Our target was the phage gp6-like head-tail connector protein from Intestinimonas butyriciproducens: MDADKLARLKAYMHAEDEEDGLLCSLYEAAVTYLSGAGISDTPARASLYELAAFGLTLGYYDEMRRTDQDNPRVEENPALRRIINQLKLGEPGVL

Our starting binder was this nanobody: EVQLVESGGGVVQPGGSLRLSCVASRIDFRLAVMAWYRQTPGNQRDWLATILPTGKQYYADSVKGRFTVSRDNAKNTVYLQMNSLRPEDTALYYCRDLNLRYWGQGTLVTVSS

Here is the predicted structure of the unmutated complex.
């Protein structure tokens, strides 16, 4: 994970610098999921792909902090499934 | 459709151990980010542990050192080994796939003397 992408992820999530290792691991899990679902990171849709990967990453992170007293940032407004479905529909080579 | 089925709950004495299982169907388990939660009546579900596809594990402070999450991708199963159980661990335990955000039905753990 390059430094520019990590900086954008931290800005997206409002995360602290002490969590870089955790965020990199969660991001790798997000990319693993997208790759296994047949979704490619191409220049033509790099912004939409990043939104999906960052959304998955934030989702994992927020669930790890979820308690009765926590205020999760992603709990009630996920468009993530719609974004992933849109990416799937745009895949080249789908017959 | 996606199904997650927890099992292994039961009644144990304080200090005892249980191993919970969650079998996933109709998902690509190799890609799954799996987590365990528990819930007592009238409360939200509390996060306990997460295991990544790589096998990296994360734990809530309340269970760190007592609970261990693991996975067996060949069996589409995630486990929660619970040791040194206390009465306050009594709850309904759930697994969840964090990519697809499905829940299992839960398995009841009762810790009582």
């Amino acid at each position: 994970m390059d430094a520019d992408k990590l900086a954008r992820l931290k800005a997206y999530m409002h995360a602290e610098d002490e969590e870089d290792g955790l965020l990199c691991s969660l991001y790798e899990a997000a990319v693993t999921y997208l790759s296994g679902a047949g979704i490619s990171d191409t220049p033509a849709r790099a912004s939409l792909y990043e939104l999906a990967a960052f959304g998955l990453t934030l989702g994992y992170y927020d669930e790890m902090r979820r308690t009765d007293q926590d205020n999760p940032r992603v709990e009630e407004n996920p468009a993530l499934r719609r974004i992933i479905n849109q990416l799937k529909l745009g895949e080249p080579g789908v017959l | 459709e996606v199904q997650l089925v927890e099992s292994g709950g039961g009644v144990v004495q304080p200090g005892g151990s249980l191993r919970l299982s969650c079998v996933a169907s109709r998902i690509d388990f190799r890609l799954a980010v799996m987590a365990w939660y528990r819930q007592t009546p009238g409360n939200q579900r509390d996060w306990l542990a997460t295991i990544l596809p790589t096998g990296k594990q994360y734990y809530a402070d309340s269970v760190k050192g007592r609970f261990t999450v693991s996975r067996d991708n060949a069996k589409n199963t995630v486990y929660l080994q619970m040791n040194s159980l206390r009465p306050e661990d009594t709850a309904l335990y759930y697994c969840r796939d964090l990519n697809l955000r499905y829940w299992g039905q839960g398995t009841l753990v009762t810790v009582s003397s």

Every structure and every change in binding you'll hear about came from a computational prediction, and none was measured. Numbering runs sequentially along each chain, without an antibody scheme, and all substitutions are in the binder.

The site was mostly helical. The target offered hydrophobic side chains at Leu22, Leu26 and Met64, aromatic rings at Tyr33 and Tyr60, and a negative charge at Glu63, with a loop nearby. The nanobody met it with its framework and all three binding loops, CDR1 to CDR3. Each design was built on and compared with the best so far, which I'll call the baseline.

We began with aspartate 28 to alanine and arginine 101 to glycine, which made predicted binding weaker. Position 28 had no lasting contact either way, but in CDR3, glycine gave up arginine's salt bridge to the target's Glu63 and offered nothing in return. That was the likely cost.

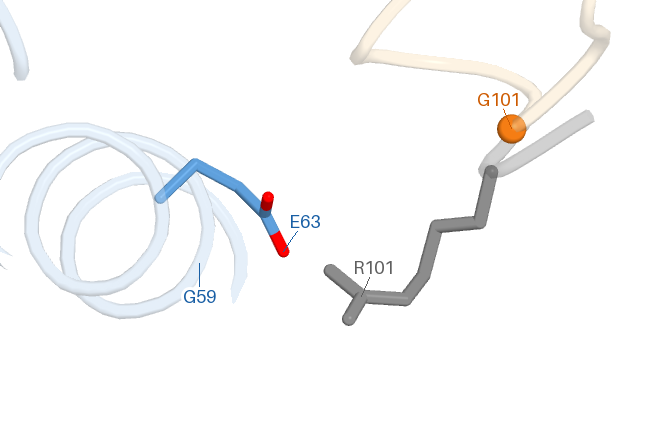
Arginine 101 to glycine, with the old side chain gray, the new residue orange, and the target's Gly59 and Glu63 blue. Only one of the repeated predictions is pictured each time, with dashes for its possible hydrogen bonds; the text follows the consensus of the predictions, so the two can differ.

With asparagine 99 to aspartate and leucine 100 to tyrosine, the binder was predicted to hold the target far less firmly. In CDR3, Asn99 had rested against the target's Tyr33 and Tyr60, hydrogen bonding to the latter, while Leu100 grazed Tyr33 and Arg81. This design could not be placed reliably, so I can't blame either substitution alone.

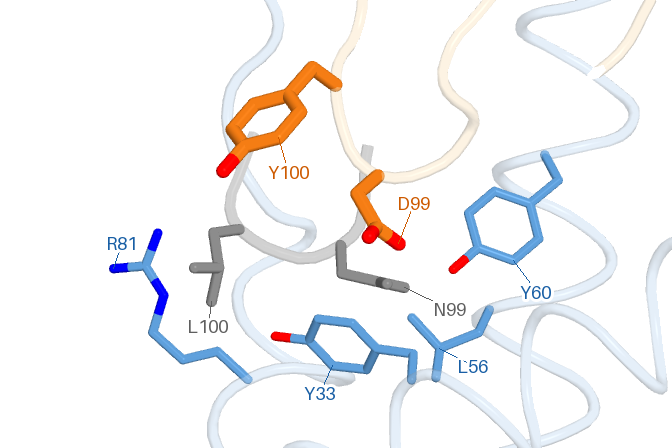
Asparagine 99 to aspartate and leucine 100 to tyrosine, near target Tyr33, Tyr60 and Arg81.

Leucine 31 to tyrosine, alanine 32 to isoleucine and leucine 100 to glutamine — the computed call: better. In CDR1, Tyr31 kept leucine's place against the target's Thr32 and Gly36, and Ile32 reached the target's Tyr33, where alanine had made no steady contact. Gln100 stayed peripheral, and framework Gln44 gained a hydrogen bond to the backbone of target Asp68. Isoleucine's extra hydrophobic surface plausibly helped, though it was never tested alone. All three substitutions entered the baseline.

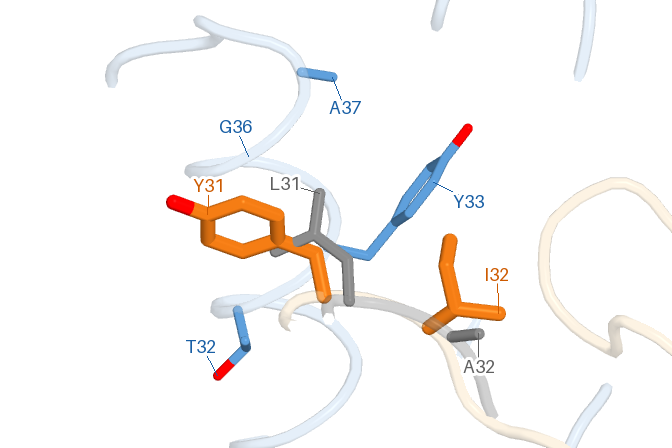
Leucine 31 to tyrosine and alanine 32 to isoleucine, beside target Thr32, Tyr33 and Gly36.

Leucine 52 to isoleucine with asparagine 99 to serine left predicted binding about the same. Serine, also small and polar, preserved asparagine's packing and its hydrogen bond to target Tyr60. In CDR2, Ile52 still met the target's Ser25 and Ala29 but no longer Leu26. The baseline stood.

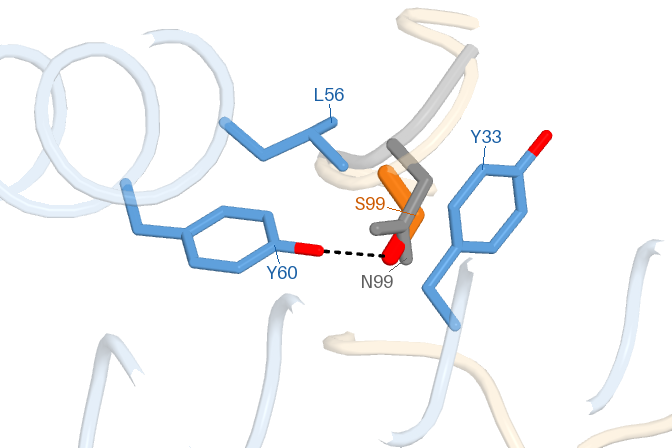
Asparagine 99 to serine, among target Tyr33, Leu56 and Tyr60.

With tyrosine 31 to threonine and asparagine 99 to glutamate, the modelled binder held on far less firmly. Its pose changed, and the short Thr31 only brushed target Thr32, losing Gly36. Glu99 still lay against the target's two tyrosines, but without the hydrogen bond to Tyr60, perhaps because it was too long.

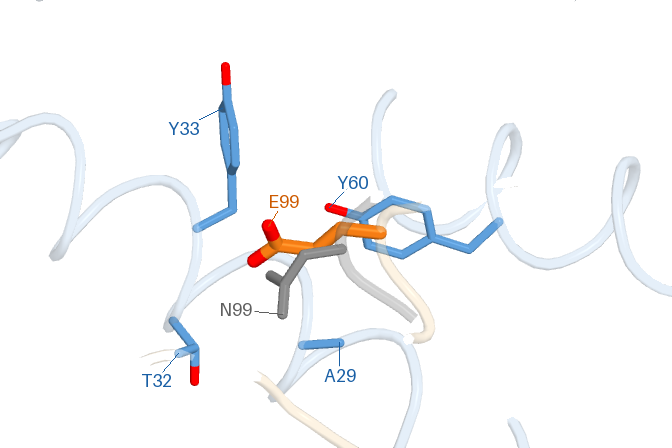
Asparagine 99 to glutamate near target Tyr33 and Tyr60, with the old binder laid onto the new pose.

For leucine 52 to glutamine and asparagine 99 to isoleucine, the predicted call was far worse. Again the binder sat differently. Position 52 traded the target's Ser25, Leu26 and Ala29 for Glu28, and position 99 left the target's tyrosines for Ala29 and Thr32. Making a hydrophobic contact polar while removing a hydrogen-bonding group probably undermined the original fit.

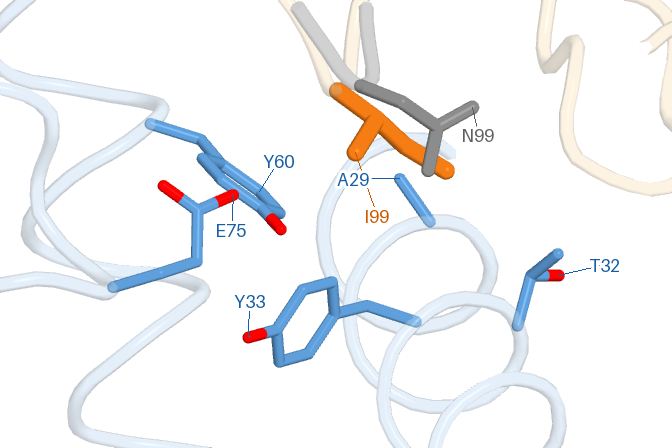
Asparagine 99 to isoleucine near target Ala29, Thr32, Tyr33 and Tyr60, with the old binder overlaid on the new pose.

Tyrosine 58 to aspartate, leucine 98 to phenylalanine and arginine 101 to serine made predicted binding much weaker. Tyr58 had covered target Leu22 and Met64, Leu98 had met target Tyr60 and Glu63, and Arg101 had bonded to that glutamate and the backbone of target Val74. No dependable pose emerged, although a charge facing leucine and methionine was a reasonable suspect.

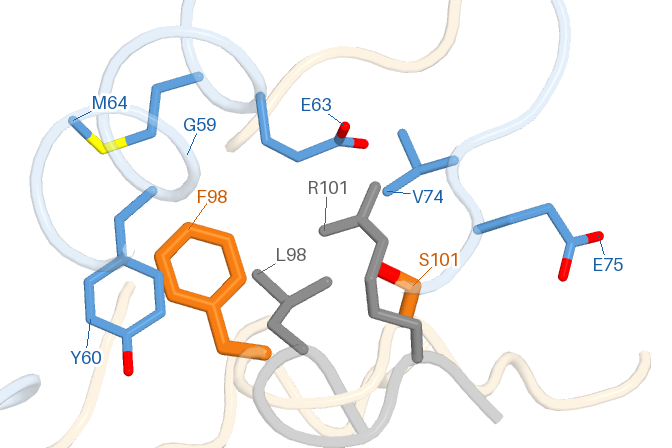
Leucine 98 to phenylalanine and arginine 101 to serine, near target Tyr60, Glu63, Met64 and Val74.

With tyrosine 31 to glutamine and arginine 101 to valine, the binder was expected to hold less firmly. Gln31 kept tyrosine's partners, but its neighbour Ile32 lost target Tyr33. Val101 exchanged arginine's salt bridge and hydrogen bond for packing along the target's loop at Val74, Glu75 and Glu76. So small a side chain may not have repaid those losses.

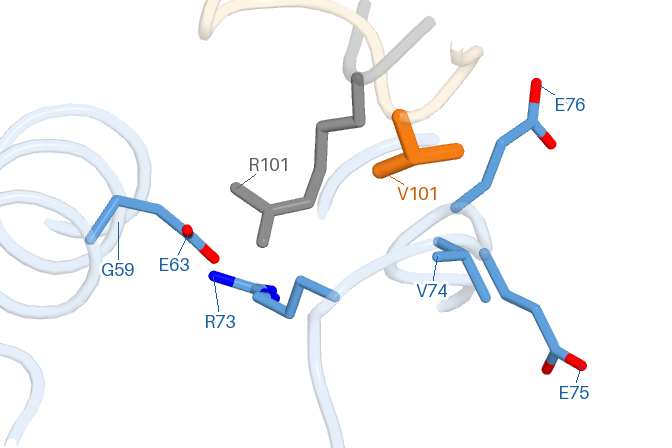
Arginine 101 to valine, beside target Glu63, Val74, Glu75 and Glu76.

Valine 33 to leucine and arginine 101 to lysine — the computed call: worse. Lysine kept the salt bridge to target Glu63 but lost the hydrogen bond to Val74. The binder's larger Leu33 added target Ala29 to its contact with Tyr60, yet Leu52 lost target Leu26 and Leu98 lost target Tyr60. Despite new hydrogen bonds elsewhere, the added bulk may have unsettled the packing.

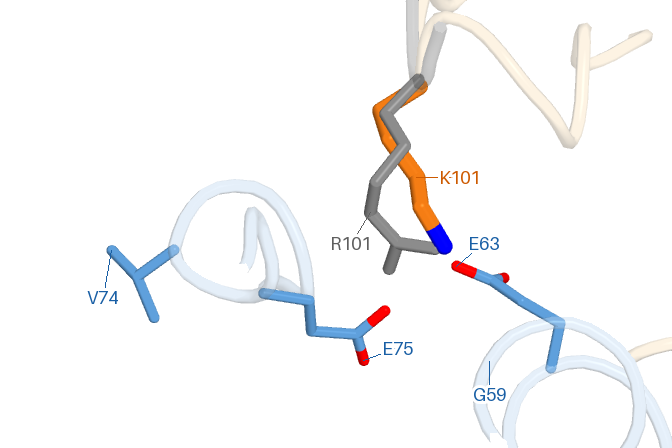
Arginine 101 to lysine, near target Glu63 and Val74.

Tyrosine 58 to phenylalanine with leucine 98 to phenylalanine weakened predicted binding. Phe58 stayed on target Leu22 and Met64, and Phe98 kept target Tyr60 and Glu63 while adding Met64. The contacts did not explain this result.

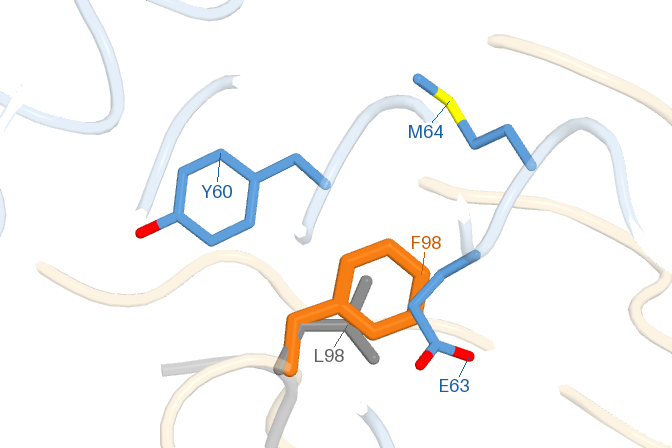
Leucine 98 to phenylalanine, against target Tyr60, Glu63 and Met64.

With aspartate 28 to alanine and asparagine 99 to aspartate, the modelled binder held the target more firmly. Ala28 made no steady contact, Asp99 retained asparagine's packing and hydrogen bond to target Tyr60, and Gln100 settled against target Tyr33. A carboxylate accepts hydrogen bonds well, but these similar contacts left the cause uncertain. Notice that each substitution had appeared earlier in a losing pair. Both now joined the baseline.

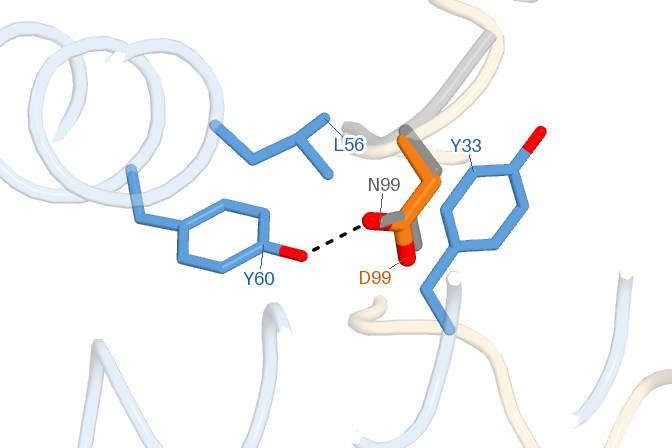
Asparagine 99 to aspartate, among target Tyr33, Leu56 and Tyr60.

For tyrosine 31 to phenylalanine and proline 53 to glycine, the predicted call was far worse. Both original residues had leaned on target Thr32, and the new design had no trustworthy placement. Replacing rigid proline with flexible glycine may have loosened CDR2.

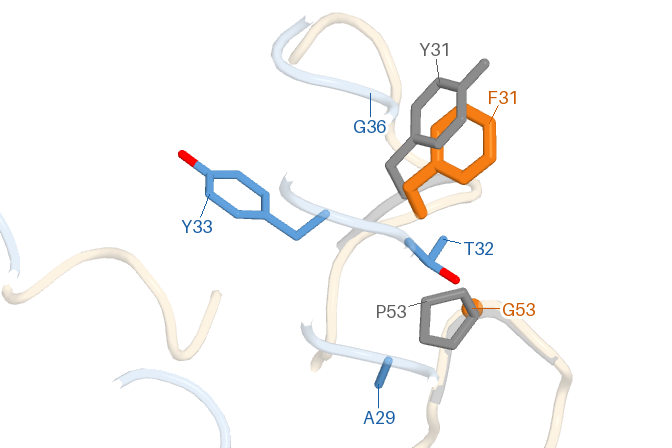
Tyrosine 31 to phenylalanine and proline 53 to glycine, laid onto the earlier pose beside target Thr32 and Gly36.

Threonine 54 to serine and arginine 101 to tyrosine made predicted binding stronger. Position 54 had no stable contact before or after. Tyr101 gave up the salt bridge to target Glu63 and lay against Glu75 and Glu76, so a broad ring on that loop may have been an adequate replacement. The binder's Asp46 also no longer sat near target Asp68, possibly easing repulsion. This became the baseline.

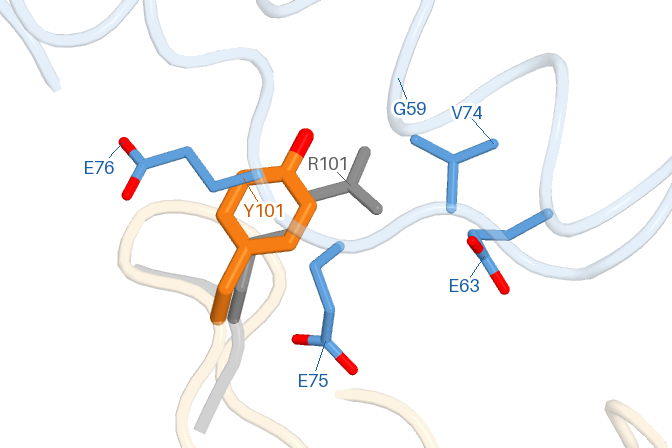
Arginine 101 to tyrosine, beside target Glu63, Glu75 and Glu76.

With tyrosine 31 to lysine and tyrosine 58 to leucine, the binder's predicted hold was far less firm. Lys31 still met target Thr32 and Gly36, and Leu58 still met target Leu22 and Met64, though the binder's Thr50 lost that methionine. Losing two flat rings may have thinned the packing, but the contacts hardly explained so large a drop.

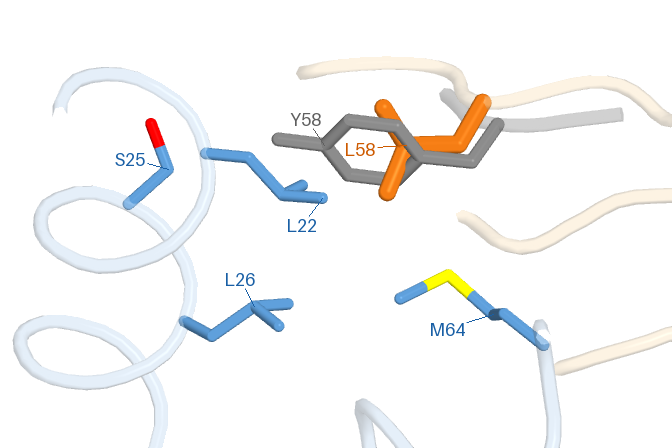
Tyrosine 58 to leucine, near target Leu22 and Met64.

Tyrosine 31 to tryptophan and arginine 96 to lysine — the computed call: little difference. Tryptophan covered the same target residues, Thr32 and Gly36, where glycine's lack of a side chain presumably left room for a ring. Lys96 preserved the salt bridge to target Glu63. Neither was carried forward.

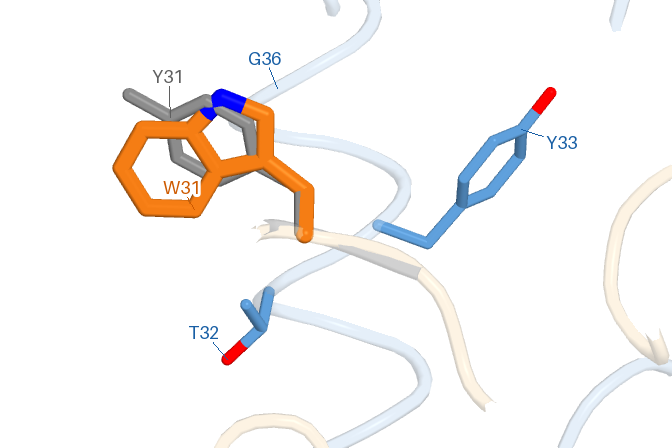
Tyrosine 31 to tryptophan, over target Thr32, Tyr33 and Gly36.

Tyrosine 31 to phenylalanine with aspartate 99 to asparagine left predicted binding essentially unchanged. Both positions kept their contacts, and framework Gln44 picked up target Gln69. This suggested that neither tyrosine's hydroxyl nor aspartate's charge was essential, and pointed to Gly53 as the likelier problem in the earlier Phe31 design. The baseline stayed.

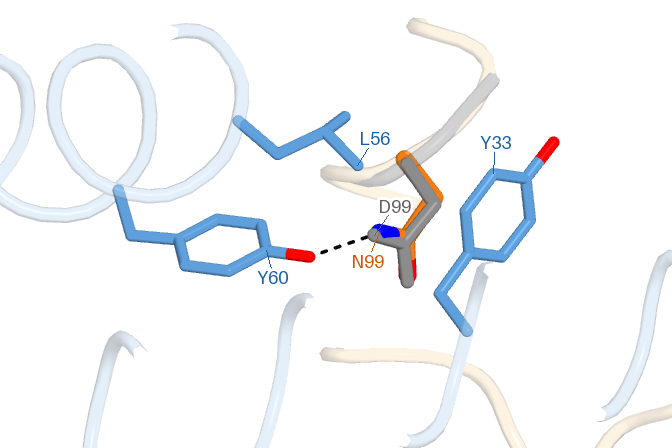
Aspartate 99 to asparagine, among target Tyr33, Leu56 and Tyr60.

With proline 53 to tryptophan and lysine 56 to glutamine, the binder was predicted to hold far less firmly. Pro53 had touched target Thr32, and Lys56 had hydrogen bonded to target Ser25. No convincing pose remained. Losing proline may again have disturbed CDR2, though tryptophan's bulk or the missing lysine could also have mattered.

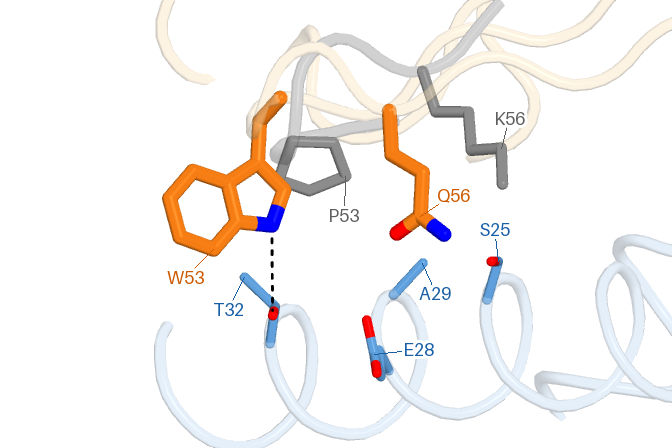
Proline 53 to tryptophan and lysine 56 to glutamine, near target Ser25, Glu28, Ala29 and Thr32.

The best design overall, predicted to bind far better than the start, was the one that introduced Ser54 and Tyr101 on top of Ala28, Tyr31, Ile32, Asp99 and Gln100: EVQLVESGGGVVQPGGSLRLSCVASRIAFRYIVMAWYRQTPGNQRDWLATILPSGKQYYADSVKGRFTVSRDNAKNTVYLQMNSLRPEDTALYYCRDLDQYYWGQGTLVTVSS

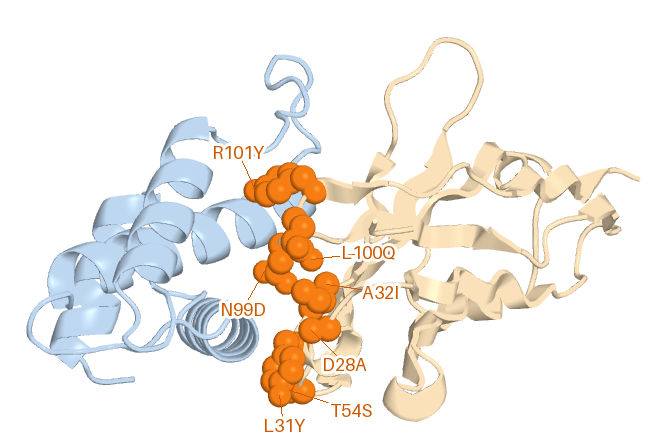
The whole final complex, with the target pale blue, the binder pale orange, and side chains that differ from the start as orange spheres.

So what did this target want? Substitutions always came in groups, so these lessons are inferences. Around the target's Tyr33 and Tyr60, the predictions favored a short hydrogen-bonding side chain at binder position 99, whether aspartate, asparagine or serine, supported by hydrophobic Ile32, Val33 and Leu98. They favored an aromatic ring at binder position 31 over target Thr32 and Gly36, tyrosine at 58 on target Leu22 and Met64, and leucine or isoleucine at 52. The target's Glu63 kept a positive partner at binder position 96, alongside framework Tyr37 and Trp47, while position 101 did best as a tyrosine against the target's loop.

The predictions went against designs that put glutamate or isoleucine at binder position 99, enlarged Val33 or Leu98, made position 101 small, or replaced Pro53 or Tyr58.